The target is a DNA-binding GntR family transcriptional regulator from Streptosporangiales.

Target sequence: MWEREPNRPVWEQVTEILRDRITSGIYRPKQPIPSLPHLMEEFGIALNTARKAVHALVAEGRVETVRGMGTFVVAPGEKNQE

Starting nanobody, numbered sequentially along the chain: EVQLVESGGGLVQPGGSLRLSCAASDYTLSDFILGWYRQAPGKGREFVAAIFVDGDTLYADSVKGRFTISRDNSKNTVYLQMNSLRAEDTAVYYCAALEDTDDGRRYWGQGTQVTVSS

A model of the two together, with the target as the first chain:
Amino acid sequence: MWEREPNRPVWEQVTEILRDRITSGIYRPKQPIPSLPHLMEEFGIALNTARKAVHALVAEGRVETVRGMGTFVVAPGEKNQE
Amino acid sequence: EVQLVESGGGLVQPGGSLRLSCAASDYTLSDFILGWYRQAPGKGREFVAAIFVDGDTLYADSVKGRFTISRDNSKNTVYLQMNSLRAEDTAVYYCAALEDTDDGRRYWGQGTQVTVSS
């Protein structure tokens, strides 16, 4: 359950929630985060908004997309870039 | 392959400023999410800043208010203005480009050294 703040962009708020789930261990290292359709349904948001939130997490190095398999939480201490 | 080339690194005193640049010669960067990352000796590579295709920005907490990322699509270049530099900002700085797609690839530059020393 989440409550949107009208004075901040939605993608930013969703990013914060997902980041907190990663740091708290709700999404475990090397495990997938929910797919874009599931994020759209959970948060009541458009595809572009969900994608931008995920891209923010990719940019921060918290998740990585593995083609054909999904988007996975990056394990702590394994953060060597390609 | 996308080739990214950073420049503008160097030695600077604490409190000083530097402006990093990153350009691509063989690719148009306007459809990429662009970012800066850094790696200090003995540490992993960490996120510094990113700028989306639409111009929205994202910063690590440690640099917010001191660093500014910007892009100039006419010059095919991304910049990092670094102000109020501190010793802990010492690192090799890398630019990166992420395809703005669901399964986008990320491309890295070779890095430019920034050293903040009194």
């Amino acid at each position: 359950m989440w409550e949107r703040e009208p004075n901040r962009p939605v993608w930013e708020q969703v990013t914060e929630i997902l980041r907190d789930r990663i740091t708290s261990g709700i999404y475990r290292p090397k495990q997938p985060i929910p797919s874009l359709p599931h994020l759209m349904e959970e948060f009541g948001i458009a595809l572009n908004t969900a994608r931008k939130a995920v891209h923010a997490l990719v940019a921060e190095g918290r998740v990585e997309t593995v083609r054909g398999m999904g988007t996975f939480v990056v394990a702590p201490g394994e953060k060597n870039q390609e | 392959e996308v080739q990214l080339v950073e420049s503008g690194g160097g030695l600077v005193q604490p409190g000083g400023s530097l402006r990093l640049s990153c350009a691509a010669s063989d690719y148009t960067l306007s459809d990429f999410i662009l970012g800066w990352y850094r790696q200090a000796p003995g540490k992993g590579r960490e996120f510094v800043a990113a700028i989306f295709v639409d111009g929205d920005t994202l910063y690590a907490d440690s640099v917010k208010g001191r660093f500014t990322i910007s892009r100039d699509n006419s010059k095919n270049t991304v910049y990092l203005q670094m102000n109020s530099l501190r010793a802990e900002d010492t690192a090799v700085y890398y630019c990166a480009a992420l395809e703005d797609t669901d399964d986008g690839r990320r491309y890295w530059g070779q890095g430019t050294q920034v050293t903040v020393s009194s």

All structures and binding effects here come from computation rather than measurement.

## L98I and D102V

What do L98I and D102V, both in CDR3, do to the starting nanobody?

The calculation favors this variant, which becomes the parent. Residue 98 shifts its packing from target V58 to A59. Residue 102 trades a salt bridge with target R51 for hydrophobic contact with L36, and the binder's W108 gains contact with target E82. Valine may suit L36's nonpolar surface, but neither mutation is tested alone.

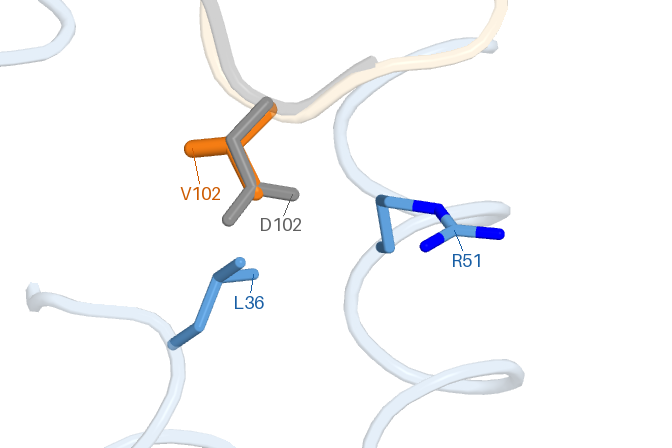
D102V near L36 and R51, with the old side chain gray, the new one orange and target residues blue. Each close-up shows one of several predicted models, with close polar atoms joined by dashes; only those that persist from model to model count as bonds in the text.

## I33Y and D103E

How do I33Y in CDR1 and D103E in CDR3 fare?

The variant scores far below the parent. Y33 keeps the packing on target H55 and adds a hydrogen bond to it. E103 forms a salt bridge with target R67, where aspartate only grazed T65. However, the binder's D100 loses its hydrogen bond to H55, perhaps displaced by the bulky tyrosine.

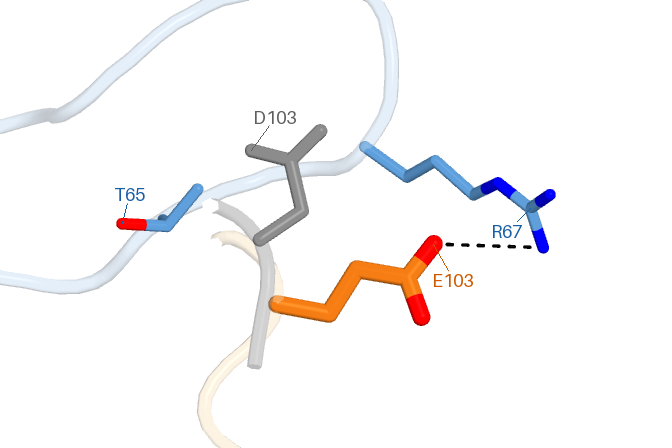
D103E with target T65 and R67.

## A50V, D100E and D103N

What happens when A50V in CDR2 accompanies D100E and D103N?

The result is inferior by the score. V50 presses against target A59, which alanine hardly reached, and N103 settles against T65 and R67. Residue 100 now bonds to target H55 through its backbone instead of its side chain. The binder's Y37 and I98 stop packing on A59, possibly crowded by valine, and its D56 stops packing on K52.

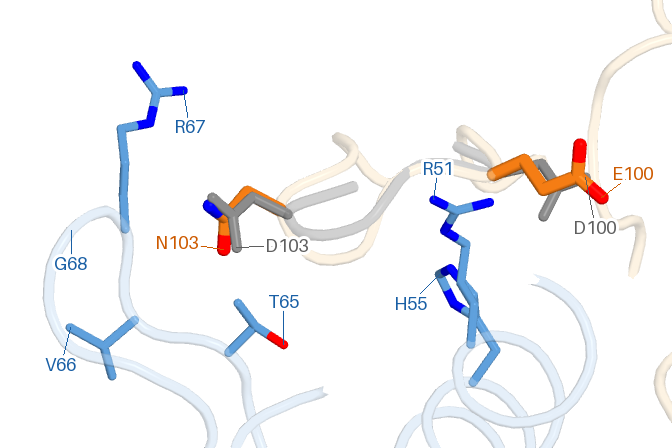
D100E and D103N among target R51, H55, T65, R67 and G68.

## F52Y and R106H

Consider F52Y in CDR2 with R106H in CDR3: what follows?

This pair underperforms badly in silico. The binder's F52 lies against target W11, K52 and A56. Tyrosine swaps the A56 packing for H55 and hydrogen-bonds to the backbone of K52 and A56. H106 loses arginine's bond to the target's V58 backbone and only brushes E82. Binder L58, I98 and D100 also lose contacts, suggesting a wider shift in fit.

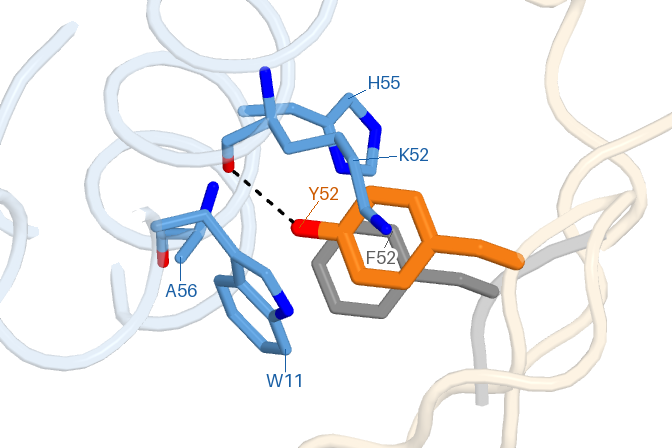
F52Y with target W11, K52, H55 and A56.

## F52L, D56L and T57I

How does CDR2 respond to F52L, D56L and T57I?

The calculation strongly disfavors them and finds no reliable pose. In the parent, D56 packs against target W11 and K52, hydrogen-bonding to the first and forming a salt bridge with the second. Leucine can make neither polar interaction, and F52L removes the neighboring aromatic ring. T57 had little contact to lose.

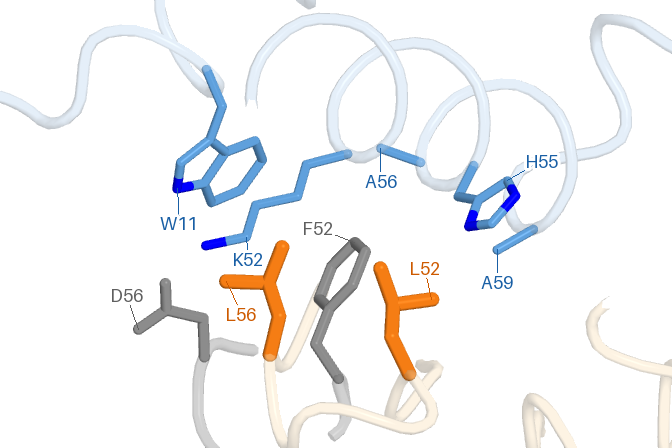
F52L and D56L near target W11, K52, H55, A56 and A59.

## F52L, D54N and D56Y

What if F52L comes with D54N and D56Y?

The variant falls far below the parent in score, with its placement uncertain. The binder's D54 and D56 both form salt bridges with target K52. Asparagine and tyrosine are neutral, so losing that charge pairing, along with the F52 ring, is a plausible cause.

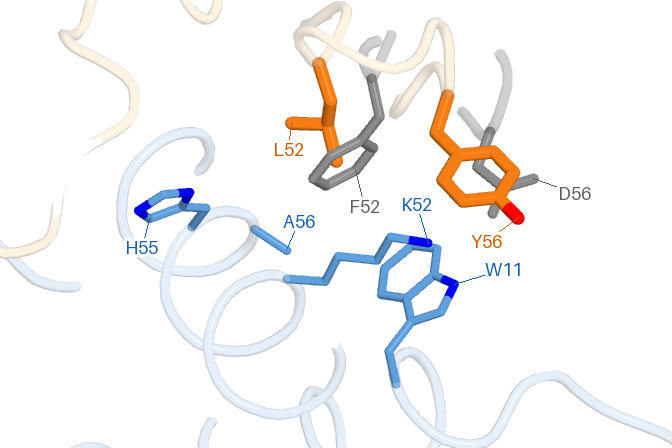
D56Y and F52L near target W11, K52, H55 and A56.

## D54F and R105M

Where do D54F in CDR2 and R105M in CDR3 leave the design?

It scores below the parent. M105 removes a positive charge near target R67 but scarcely touches that residue. F54 gives up the K52 salt bridge without finding a steady partner. The binder's F52 gains contact with H55, while its D56 loses the hydrogen bond to W11. These polar losses probably outweigh any relief from repulsion.

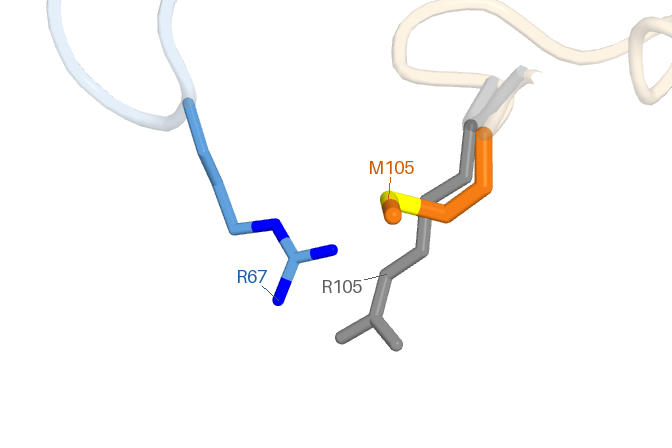
R105M beside target R67.

## F52Y and V102K

How does F52Y fare alongside V102K?

The calculation heavily disfavors the pair and yields no convincing complex. Lysine replaces the valine resting on target L36 and may be repelled by nearby R51. Tyrosine adds a hydroxyl to a ring that packed without one, so either mutation could be responsible.

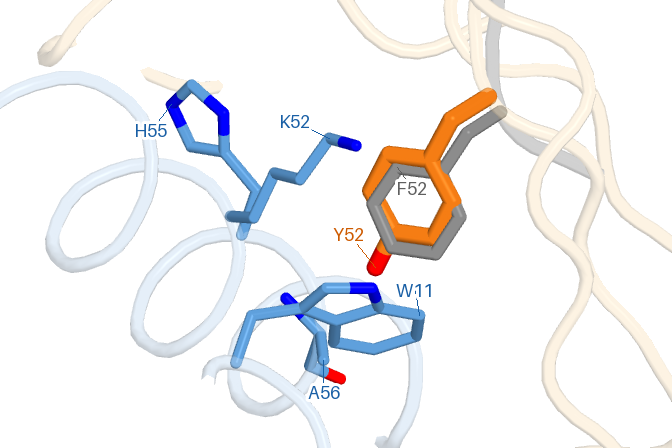
F52Y near target W11, K52, H55 and A56.

## I33Y and F52Y

What comes of combining I33Y and F52Y?

This variant is far inferior by the score, and its pose is unresolved. The parent's I33 and F52 touch the same target helix, at H55 and at K52 and A56 respectively. Two larger, more polar side chains may not fit there.

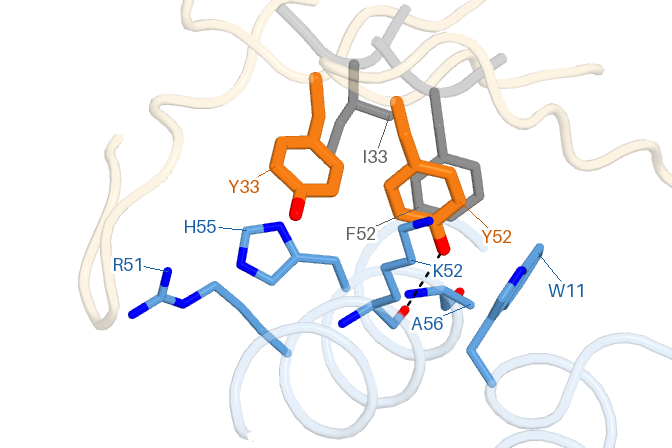
F52Y and I33Y with target W11, R51, K52, H55 and A56.

## A50D, F52I and R105Y

What is the effect of A50D, F52I and R105Y?

They underperform severely in silico, leaving no dependable pose. Aspartate puts a charge beside nonpolar target A59, and branched isoleucine lacks the flat face F52 offers to W11. Either could cancel any benefit from removing the binder's positive charge near target R67.

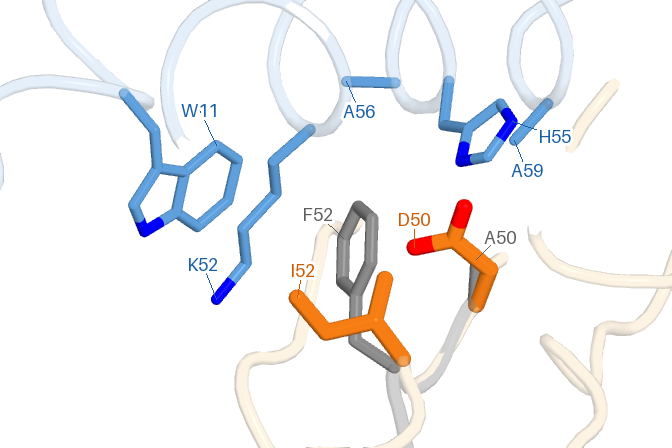
F52I and A50D, laid onto the parent's pose, near target W11, K52, H55, A56 and A59.

## F52W, D100E and D103N

How do F52W, D100E and D103N compare with the parent?

They score far below it, without a trustworthy binding mode. Tryptophan stays aromatic but may be too large for the space by target W11, K52 and A56. Glutamate lengthens the side chain that bonded to H55. Both CDR3 mutations also appeared in an earlier disfavored variant, so tryptophan's share is unclear.

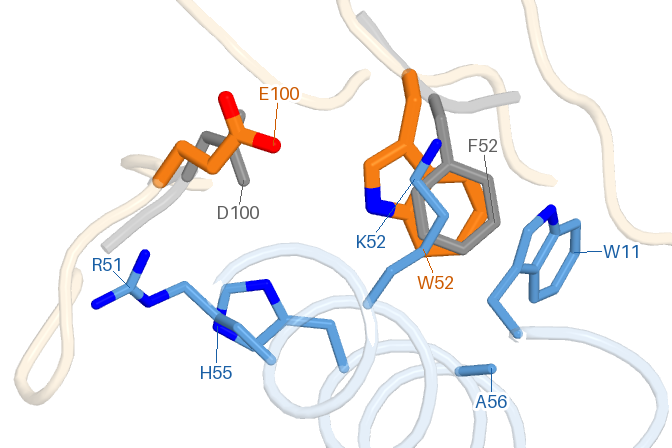
F52W and D100E near target W11, R51, K52, H55 and A56.

## T101N and R106G

What do T101N and R106G do in CDR3?

The calculation disfavors them by a wide margin and cannot place the binder confidently. T101 bonds to target H55 through its backbone, which asparagine could in principle preserve. Glycine, however, removes the side chain that reaches the target's V58 backbone and may loosen the loop.

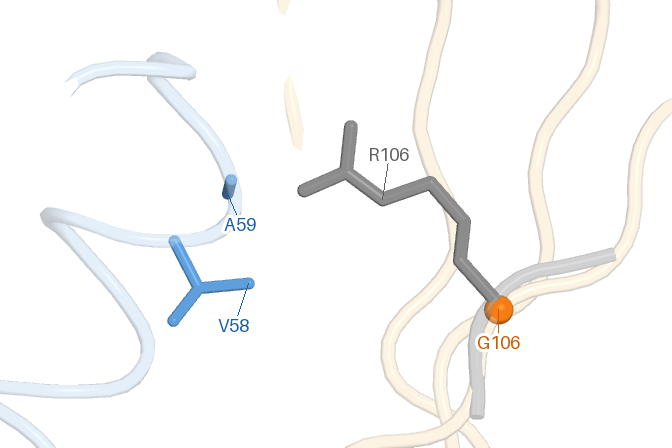
R106G, laid onto the parent's pose, near target V58 and A59.

## I98K and R105Y

What happens with I98K and R105Y?

The variant is much inferior by the score, and no firm pose emerges. Lysine brings a charge where isoleucine packed on target A59, a likely mismatch. Tyrosine removes the like charge near target R67 but adds a bulky ring, whose own effect is unknown.

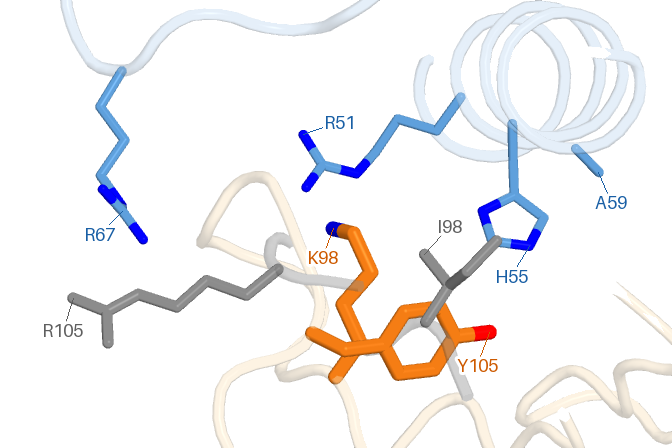
R105Y and I98K near target R51, H55, A59 and R67.

## I33N and T101Q

How do I33N and T101Q affect the design?

They underperform greatly in silico. N33 exchanges packing on target H55 for a hydrogen bond, while Q101 keeps the backbone bond to H55 and the binder's F52 gains contact there. Yet D100 loses its H55 bond, I98 leaves A59 and V102 leaves L36. As with I33Y, a polar residue 33 may compete with D100 for the histidine.

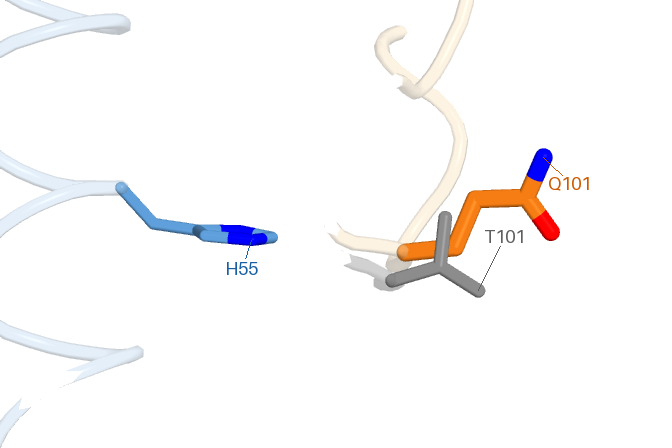
T101Q beside target H55.

## S30I, T57P and I98L

What results from S30I in CDR1, T57P in CDR2 and I98L in CDR3?

This variant scores above the parent and replaces it. The restored leucine packs on target H55, whereas isoleucine touched A59. Residue 30 makes no steady contact before or after, and proline, like threonine, only skims target W11. Added packing on H55 or a stiffer CDR2 could help, but the contacts do not settle the cause.

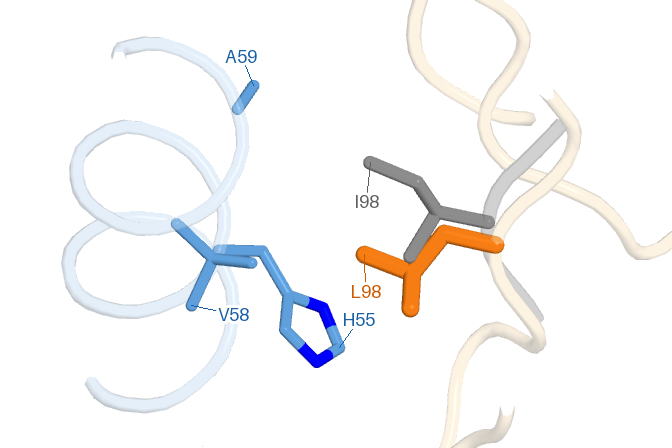
I98L with target H55, V58 and A59.

## D56R, P57I and R106G

How does this parent respond to D56R, P57I and R106G?

The calculation strongly disfavors the variant, whose pose remains uncertain. Arginine reverses the charge facing target K52, probably turning attraction into repulsion. Glycine again removes the side chain bonded to the target's V58 backbone, and isoleucine gives up proline's rigidity beside W11.

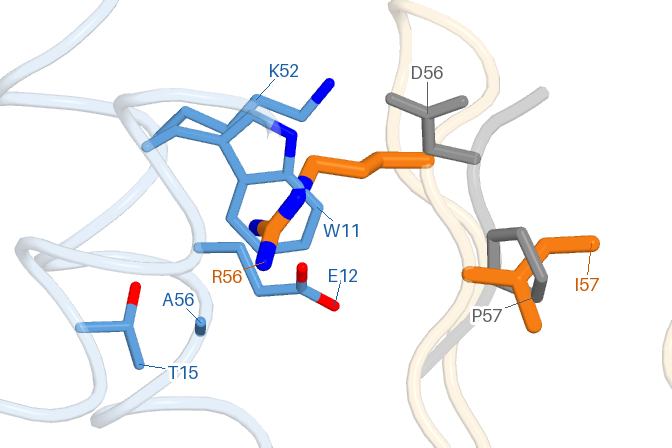
D56R and P57I, laid onto the parent's pose, near target W11, E12, T15, K52 and A56.

## What the target wants

The best design overall carries S30I, T57P and D102V, with position 98 back to leucine. Its predicted interface is moderately confident.

Its sequence: EVQLVESGGGLVQPGGSLRLSCAASDYTLIDFILGWYRQAPGKGREFVAAIFVDGDPLYADSVKGRFTISRDNSKNTVYLQMNSLRAEDTAVYYCAALEDTVDGRRYWGQGTQVTVSS

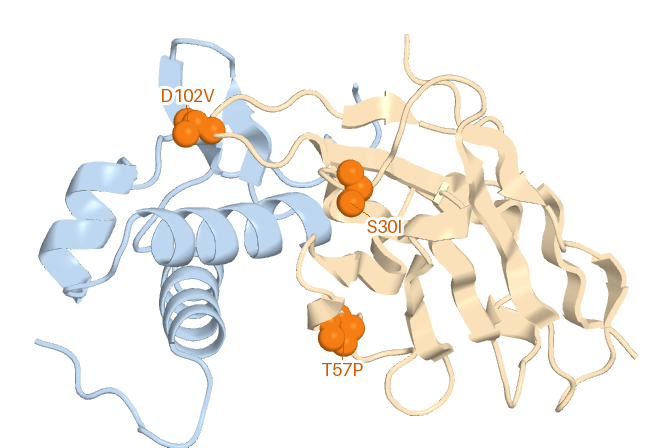
The whole complex, with the target pale blue, the binder pale orange and side chains that differ from the start as orange spheres.

Because mutations always came in groups, individual preferences are inferences. The predictions favor a binder built around the target helix running from R51 to E60. In CDR2, they favor F52 against target W11, K52 and A56, with acidic D54 and D56 pairing with K52. Every variant replacing one of these three scores below its parent.

Around target H55, they favor aliphatic packing from I33 and L98, plus hydrogen bonds from D100 and the T101 backbone. In the best design, D100 also forms a salt bridge with target R51. Hydrophobic V102 meets target L36, and R106 reaches the V58 backbone. Binder Y37, F47 and L58, never varied, cover target A56, A59 and E60.

The calculation tends to disfavor polar residues at binder position 33, larger ones at 50, lysine at 98 or 102, and replacement of R106. Extra hydrogen bonds or salt bridges bring no predicted gain in variants that also disturb the existing contacts with H55.